Mutating a minibinder against a DUF6292 domain-containing protein

The target is a DUF6292 domain-containing protein from Amycolatopsis.

Target sequence: MDIYGWDAAESALQAYVAVVADALGVPPESTCAMTGRPASAYIALDERLPGFPDRDLALIWEDTQGWAAAIETHSGEDVIVVAYLGREVVPAPREVVAFLRDLLADAQPGQLEPPNFPRCPDLTERLGRHGHTGSHQSMTTRSPS

Starting binder sequence: NSELEKMEEELIEIIRQRRRKILEKVENGEISEEELKRDLKELNRMIRKLRYIRYVIRRRRQQ

The predicted pose of the binder on its target:
Amino acid sequence: MDIYGWDAAESALQAYVAVVADALGVPPESTCAMTGRPASAYIALDERLPGFPDRDLALIWEDTQGWAAAIETHSGEDVIVVAYLGREVVPAPREVVAFLRDLLADAQPGQLEPPNFPRCPDLTERLGRHGHTGSHQSMTTRSPS
Amino acid sequence: NSELEKMEEELIEIIRQRRRKILEKVENGEISEEELKRDLKELNRMIRKLRYIRYVIRRRRQQ
Repeated sequence: MDIYGWDAAESALQAYVAVVADALGVPPESTCAMTGRPASAYIALDERLPGFPDRDLALIWEDTQGWAAAIETHSGEDVIVVAYLGREVVPAPREVVAFLRDLLADAQPGQLEPPNFPRCPDLTERLGRHGHTGSHQSMTTRSPS
Repeated sequence: NSELEKMEEELIEIIRQRRRKILEKVENGEISEEELKRDLKELNRMIRKLRYIRYVIRRRRQQ
């Protein structure tokens, strides 16, 4: 029981990334979540940016920078961030969807400078808040007749 | 770290298995052109994920 915190952190990140990927229409096989310092995540996208039609596009997440859109280098050894979502480290999944939509439309969303979010002592709790797609139904007070 | 290295090893094996299944379908004539394109695209996304895991491993070793 005393290790719930770090087990819960891993589960919360994985669940959050799964909900974001589902909202983007990305299969789970194309995603990963990696705990540690920094905690990070990756979502492979099929779409490409208008400005970089010859490069694969991914969404990446880190616990001090939040979500970012990145192009992958030719060798696949590095990623190059082209925009950060900004605002907050753990946005609602719909905000990530809107970020991608605007990127694909060449609307230049988000920001160019990397954010520097303070390390969040309640990060696991914030991740868990978004990672439960079905919990709202189970919490309704309406009962069947 | 050992957790990421385990993820890497497991993903390598999954990729190998998926590649073998695709090759079997091609050899047996059991795959359409559209299915083949879809299967190769999925395989490519898994390879991209593996490259990103390796990128993170390298980054952590340099930090």

Every structure and binding outcome described here was computed rather than measured.

Trial 1. The mutation I14L replaced Ile14, a residue in the binder's first helix with no stable target contact. Introducing it was predicted to leave binding intact. Leu14 made no contact either, as might be expected from exchanging similar hydrophobic side chains away from the interface. The starting design remained the baseline.

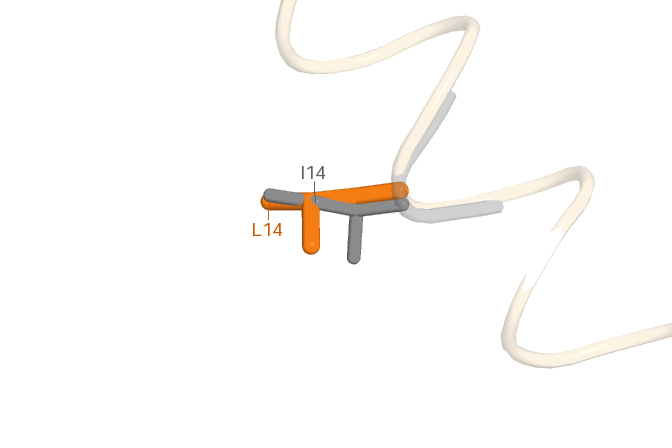
The I14L site, with no target residue near enough to draw; close-ups show the old side chain in gray, the new one in orange and target residues in blue. Throughout, dashed lines are the polar contacts of just the one model drawn; the text goes by what most predictions agree on, which may be fewer bonds.

Trial 2. R60Y changed Arg60, near the end of the binder's second helix, which hydrogen-bonded to the target backbone at Thr35 and Pro38. Modeling suggested that the binder lost affinity, and the mutation was dropped. Tyr60 only grazed target Arg37, and binder Arg45 stopped packing against target Asp46. Arginine can donate hydrogen bonds to several backbone carbonyls at once, which a rigid tyrosine probably could not reproduce.

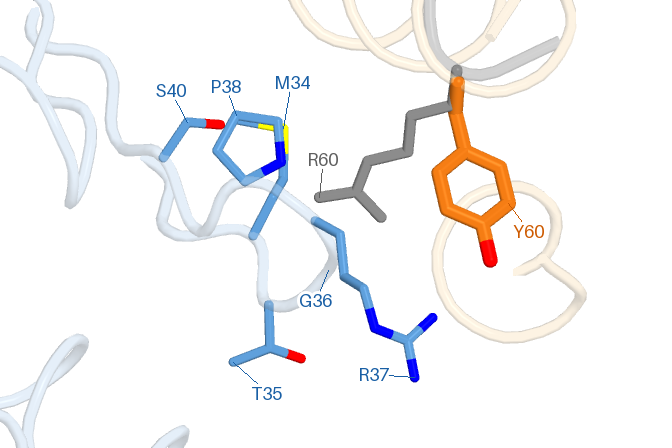
R60Y beside the target segment from Met34 to Pro38, and Ser40.

Trial 3. E42L replaced Glu42, in the second helix, which had no lasting contact with the target. The model indicated improved binding, and this design became the baseline. Leu42 lightly touched target Pro27, Glu29 and Ser30. Target Glu29 also gained a salt bridge with binder Arg18 and packing from binder Met46. Removing a negative charge may have let this acidic loop settle against the binder.

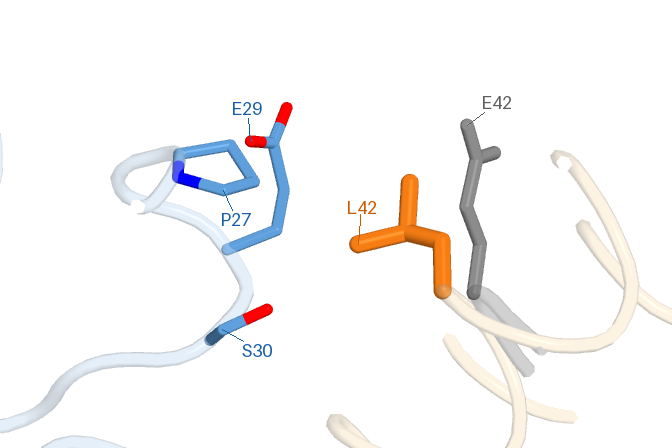
E42L with target Pro27, Glu29 and Ser30.

Trial 4. Y55L altered Tyr55, a second-helix residue that packed against target Asp78 and Val79. Introducing it was predicted to raise binding, so it joined E42L in the baseline. Leu55 kept the same packing partners, while binder Arg59 gained a salt bridge with target Asp78. The smaller side chain probably preserved the hydrophobic contact while leaving room for the charged pair.

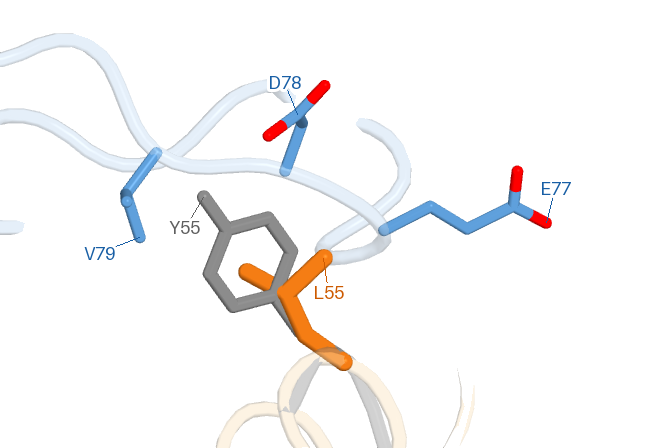
Y55L with target Glu77, Asp78 and Val79.

Trial 5. K6R exchanged Lys6, which lay in the first helix without engaging the target. In the model, the binder retained its affinity. Arg6 carried the same charge and likewise found no partner, so the interface had little reason to change. The mutation was not kept.

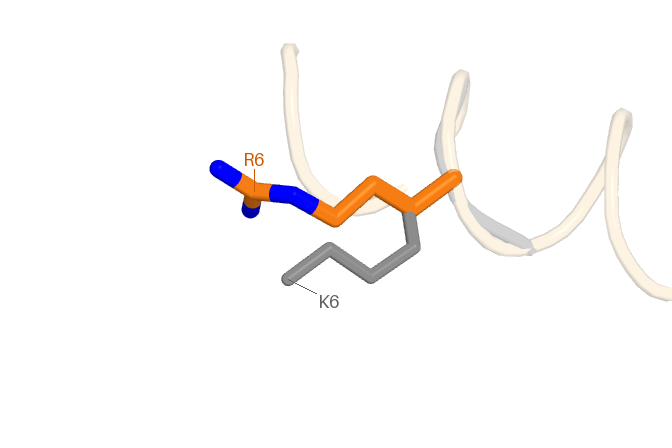
The K6R site, with no target residue within drawing range.

Trial 6. L4A, M7V and K49V were made together. Leu4 and Met7, in the first helix, packed on target Met34. Lys49, in the second, hydrogen-bonded to the target backbone at Glu29 and Thr31 and packed against Thr31, Cys32 and Tyr42. Predicted binding was essentially unaltered, and the baseline stood. Ala4 barely reached Met34 and Val7 lost contact, while Val49 packed on target Ser30, Thr31, Cys32 and Tyr42. Binder Ile53 gained contact with Met34, but binder Tyr52 and Arg60 lost packing on target Val79 and Gly36, respectively. Gains may have offset losses, and the lysine's hydrogen bonds appeared dispensable in this combination.

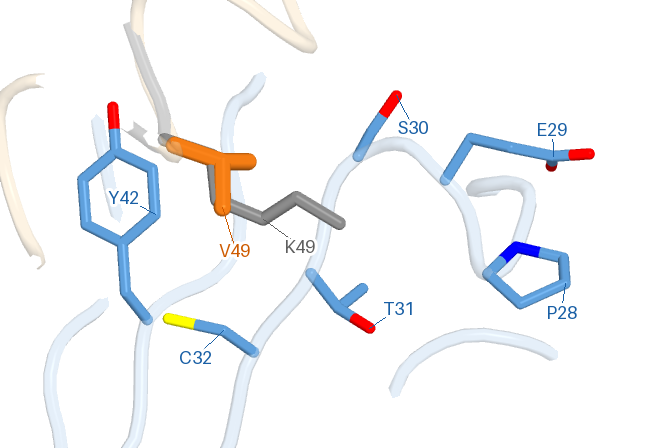
K49V with the target stretch from Pro28 to Cys32, and Tyr42.

Trial 7. R51L replaced Arg51, which rested against target Gly76 from the second helix. Introducing it was predicted to leave binding about the same, and it was not adopted. Leu51 rested on the same glycine, suggesting that this contact needed only a hydrocarbon surface and gained little from the charge.

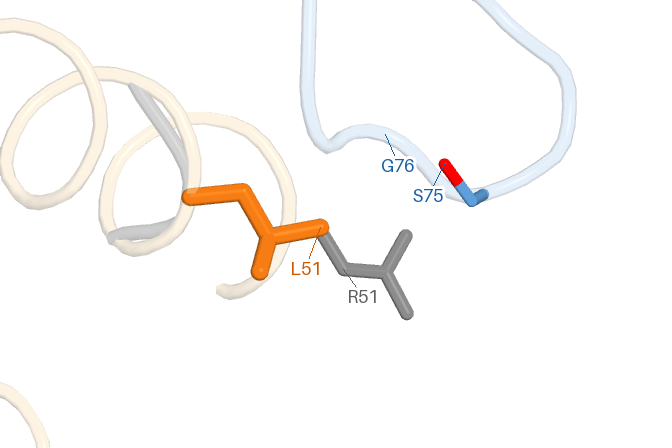
R51L with target Ser75 and Gly76.

Trial 8. L42I, L55F and Q63D were combined. Binder Leu42 had brushed target Pro27, Glu29 and Ser30, Leu55 had packed on target Asp78 and Val79, and the terminal Gln63 had grazed target Arg37 and Pro38. Modeling suggested that the binder lost affinity, so all three were discarded. Ile42 and Asp63 made no stable contacts, Phe55 packed only on Val79, and the bridge from binder Arg59 to Asp78 disappeared. That bridge had also been absent with Tyr55, hinting that an aromatic ring interfered with it, although no single mutation could be blamed.

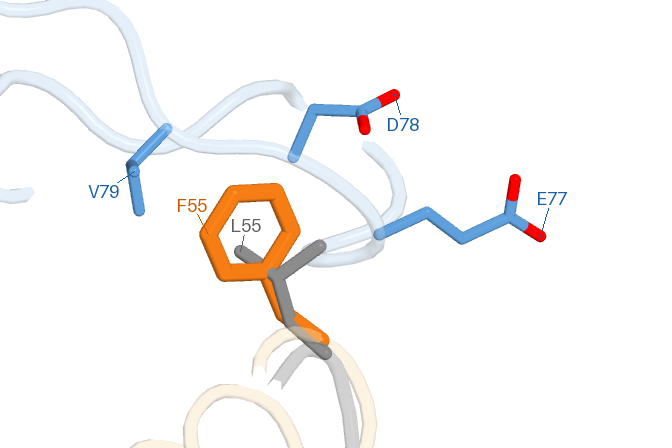
L55F with target Glu77, Asp78 and Val79.

Trial 9. E3V changed Glu3, in the first helix, which packed on target Trp6 and lay near the like-charged target Glu10. The model returned unaltered binding, and the baseline was retained. Val3 had no stable target contact. Relief from charge repulsion may have balanced the lost packing, or neither may have mattered much.

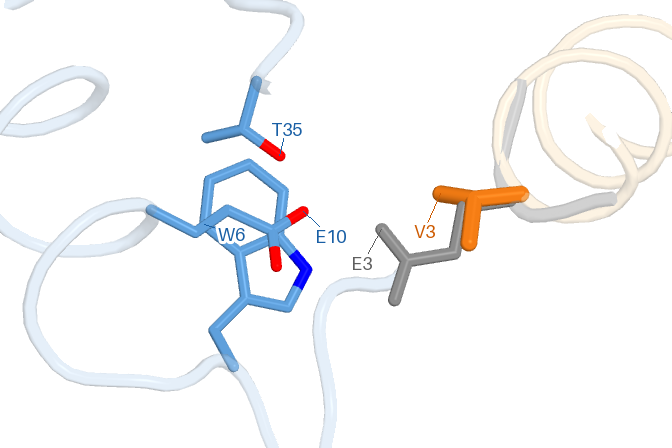
E3V with target Trp6, Glu10 and Thr35.

Trial 10. L11R replaced Leu11, a first-helix residue with no persistent target contact. Introducing it was predicted to lower binding sharply, and it was rejected. Arg11 found no target partner. Binder Arg18 lost its bridge to target Glu29, and binder Arg45 its packing on target Ala44. Meanwhile, binder Lys41 gained a bridge to target Asp46, and binder Arg48 a hydrogen bond to target Tyr42. These shifts did not clearly explain so large a loss, but an unpartnered charge in place of leucine may have disturbed the binder's own packing.

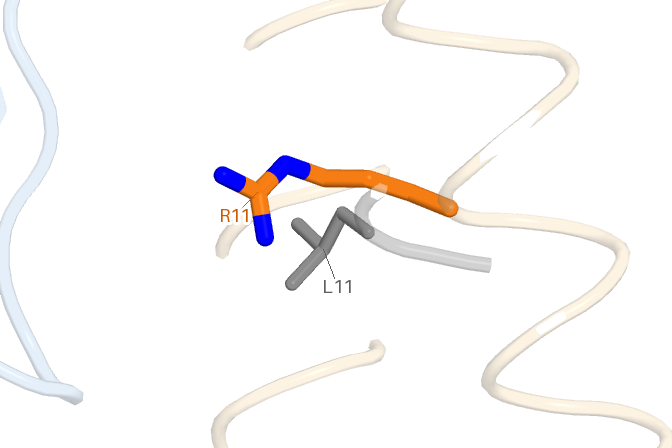
The L11R site, with no target residue close enough to show.

Trial 11. R60S shortened binder Arg60, which hydrogen-bonded to the target backbone at Thr35 and Pro38 and packed on Gly36. Modeling suggested weaker binding, and the arginine stayed. Ser60 made no stable contact and was probably too short to reach the loop. With both a large and a small replacement faring worse, the arginine's reach and hydrogen bonding seemed important.

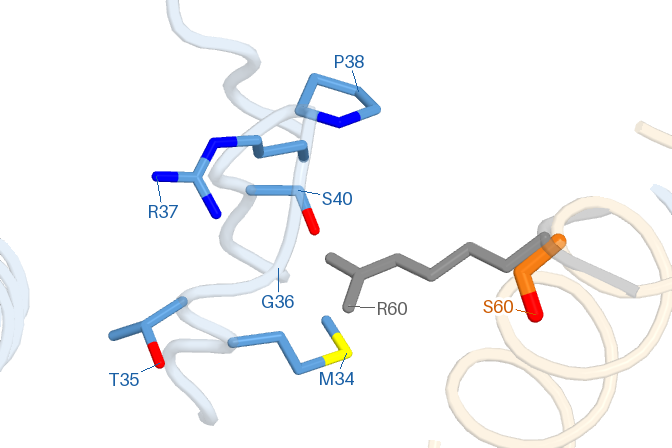
R60S beside target Met34 through Pro38, and Ser40.

Trial 12. R18Y, K41E and V56L were introduced together. Arg18, in the first helix, formed a salt bridge with target Glu29. In the second helix, Lys41 lightly touched target Asp46, and Val56 packed on target Met34. The model indicated severely impaired binding, and the set was dropped. Tyr18 lost the bridge, Glu41 put a negative charge beside Asp46, and Leu56 still packed on Met34. Binder Arg60 lost its hold on target Thr35 and Gly36, although binder Glu3 gained a hydrogen bond to Thr35 and binder Leu42 packed on Glu29. Charge repulsion and the loosened Arg60 were plausible causes, but the mutations' effects could not be separated.

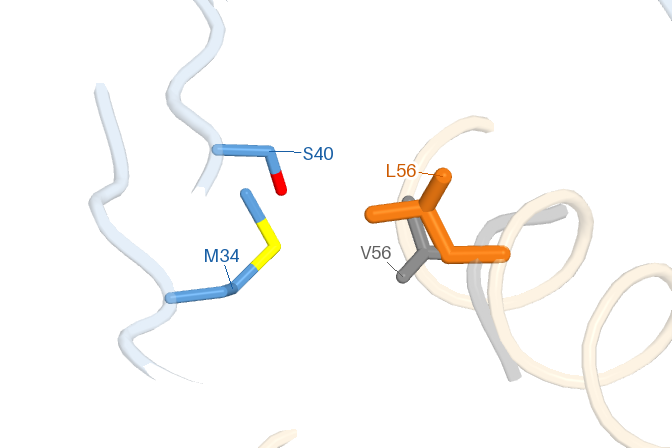
V56L with target Met34 and Ser40.

Trial 13. L11R was tried again, now with N44R and K49A. Neither Leu11 nor the second helix's Asn44 had a stable target contact, while Lys49 bonded to the target backbone at Glu29 and Thr31 and packed on Thr31, Cys32 and Tyr42. Introducing the three was predicted to raise binding, and all entered the baseline. Arg11 now hydrogen-bonded to the Thr31 backbone, and Ala49 packed on Tyr42. Arg44 formed a salt bridge with target Asp56, despite lying near the target's own Arg48. Binder Tyr52 gained a hydrogen bond to target Ser40, and binder Ile53 packed on target Met34.

Since L11R alone had fared so poorly, its effect evidently depended on context. Trimming Lys49 may have cleared space and removed a competing positive charge, letting Arg11 take over at Thr31. The new Arg44 bridge may also have contributed, so the credit belonged to the combination.

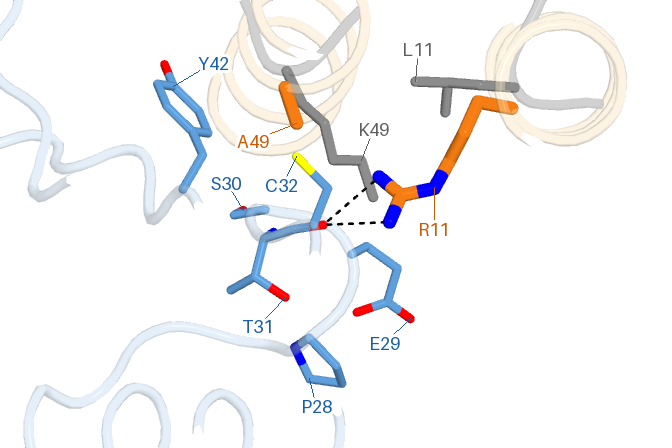
K49A and L11R with target Pro28 through Cys32, and Tyr42.

Trial 14. K37E reversed the charge of Lys37, a second-helix residue with no stable target contact. Modeling suggested that the binder retained its affinity. Glu37 also made no contact and was presumably too far from the target's acidic groups to be repelled. The baseline was unchanged.

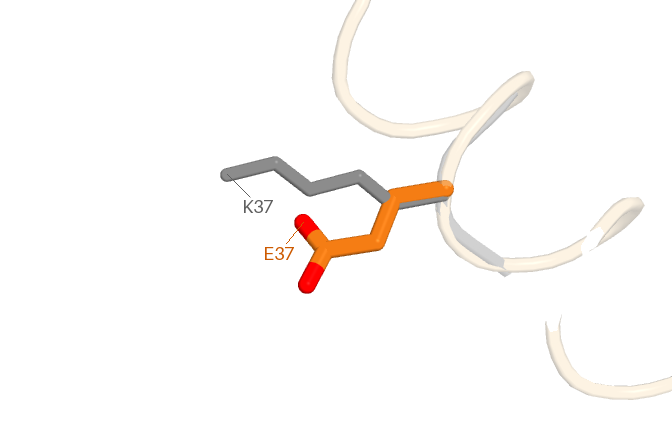
The K37E site, with no target residue near enough to draw.

Trial 15. K41R replaced binder Lys41, which made only glancing contact with target Asp46. Computed binding was about the same, and the mutation was not carried forward. Arg41 did form a salt bridge with Asp46, but binder Arg45 already paired with that aspartate, so another partner may have added little.

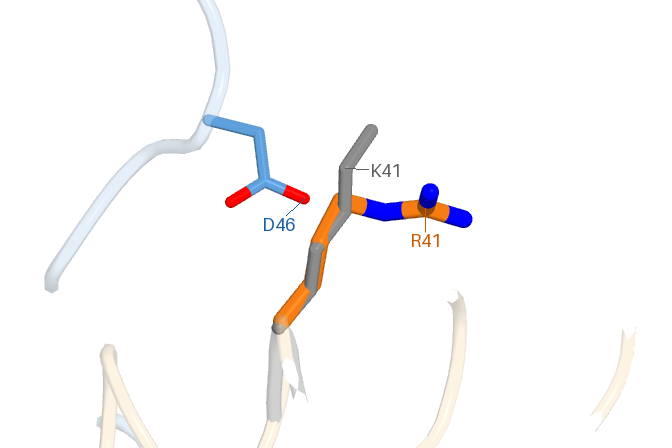
K41R with target Asp46.

Trial 16. N1S, L4A and R18K were combined. The binder's terminal Asn1 had no target contact, Leu4 packed on target Met34, and Arg18 bridged to target Glu29. Introducing them was predicted to leave binding intact, and the baseline stood. Ser1 and Lys18 made no stable contacts, while Ala4 still packed on Met34. Binder Glu3 gained a hydrogen bond to target Thr35, and binder Tyr52 lost its packing on target Val79. The Arg18 bridge thus appeared dispensable in this setting.

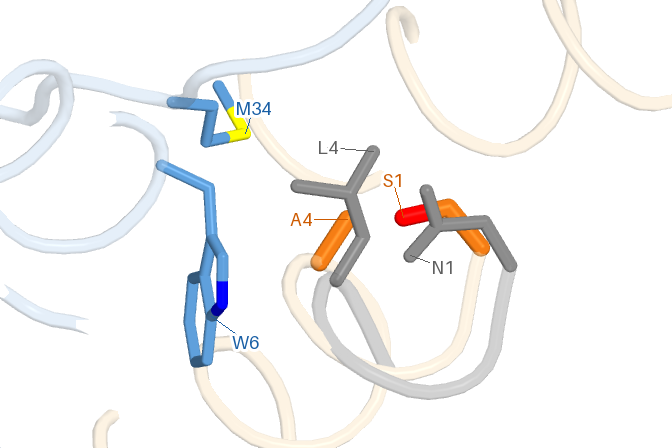
L4A and N1S with target Trp6 and Met34.

Trial 17. E3I, L4Q and R60K were made together. Binder Glu3 packed on target Trp6 and Leu4 on target Met34, while Arg60 held the target loop at Thr35, Gly36 and Pro38. Modeling suggested that the binder lost affinity, and none was kept. Ile3 only brushed target Glu10 and Thr35, Gln4 packed on Met34 and bonded to the Thr35 backbone, and Lys60 merely grazed target Arg37. Binder Tyr52 lost its contacts with target Ser40 and Val79. Although not isolated, R60K was a likely contributor given the earlier results at that position: lysine kept the charge but not the backbone hydrogen bonds.

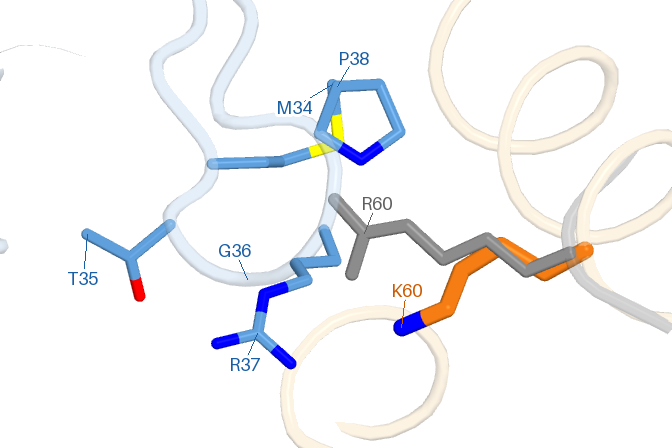
R60K beside the target segment from Met34 to Pro38.

Trial 18. L4A alone trimmed binder Leu4, which packed on target Met34. The model indicated unaltered binding, and the leucine stayed. Ala4 made only faint contact with Met34, and binder Tyr52 lost its packing on target Val79. Binder Glu3, however, now packed on Met34 and hydrogen-bonded to target Thr35, perhaps compensating for those losses.

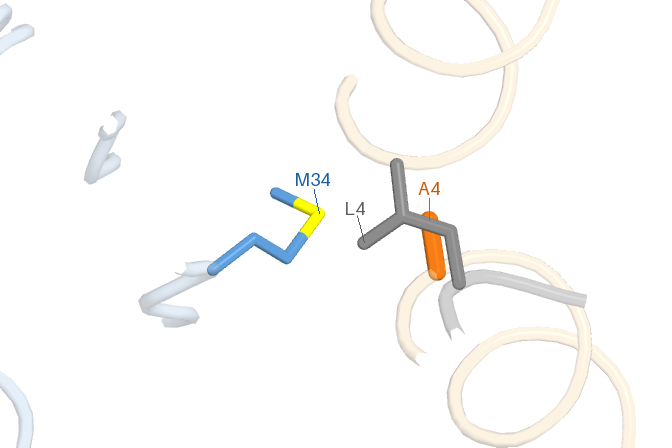
L4A with target Met34.

The best design was the baseline from trial 13, carrying L11R, E42L, N44R, K49A and Y55L. It was predicted to bind far better than the starting design, and its interface was modeled with confidence.

Final binder sequence: NSELEKMEEERIEIIRQRRRKILEKVENGEISEEELKRDLKLLRRMIRALRYIRLVIRRRRQQ

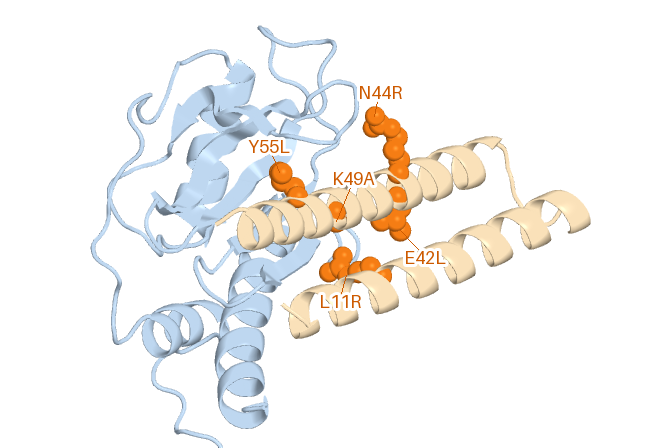
The final complex, with the target in pale blue, the binder in pale orange and side chains that differ from the start as orange spheres.

Against this target, the predictions favored a binder whose second helix laid hydrophobic residues on the target's strands. Binder Tyr52 covered target Met34, Tyr42, Ile60 and Val79, Ile53 met Cys32 and Met34, and Val56 also rested on Met34. Binder arginines lined this patch: Arg44 paired with target Asp56, Arg45 with Asp46, Arg48 with Asp56 and Glu72, and Arg59 with Asp78. Binder positions 45, 48, 52, 53 and 59 were never mutated, so their importance was inferred from contacts alone.

Among the tested binder positions, the predictions favored arginine at 60 for bonding to the target backbone, leucine over glutamate at 42, and leucine over an aromatic ring at 55. Arginine at 11 was favored only alongside Arg44 and a small Ala49. Positions 3, 4, 6, 14, 37 and 51 tolerated the single mutations tried. The predictions argued against replacing Arg60, against introducing Arg11 alone and, less certainly, against placing a negative charge beside target Glu29 or Asp46.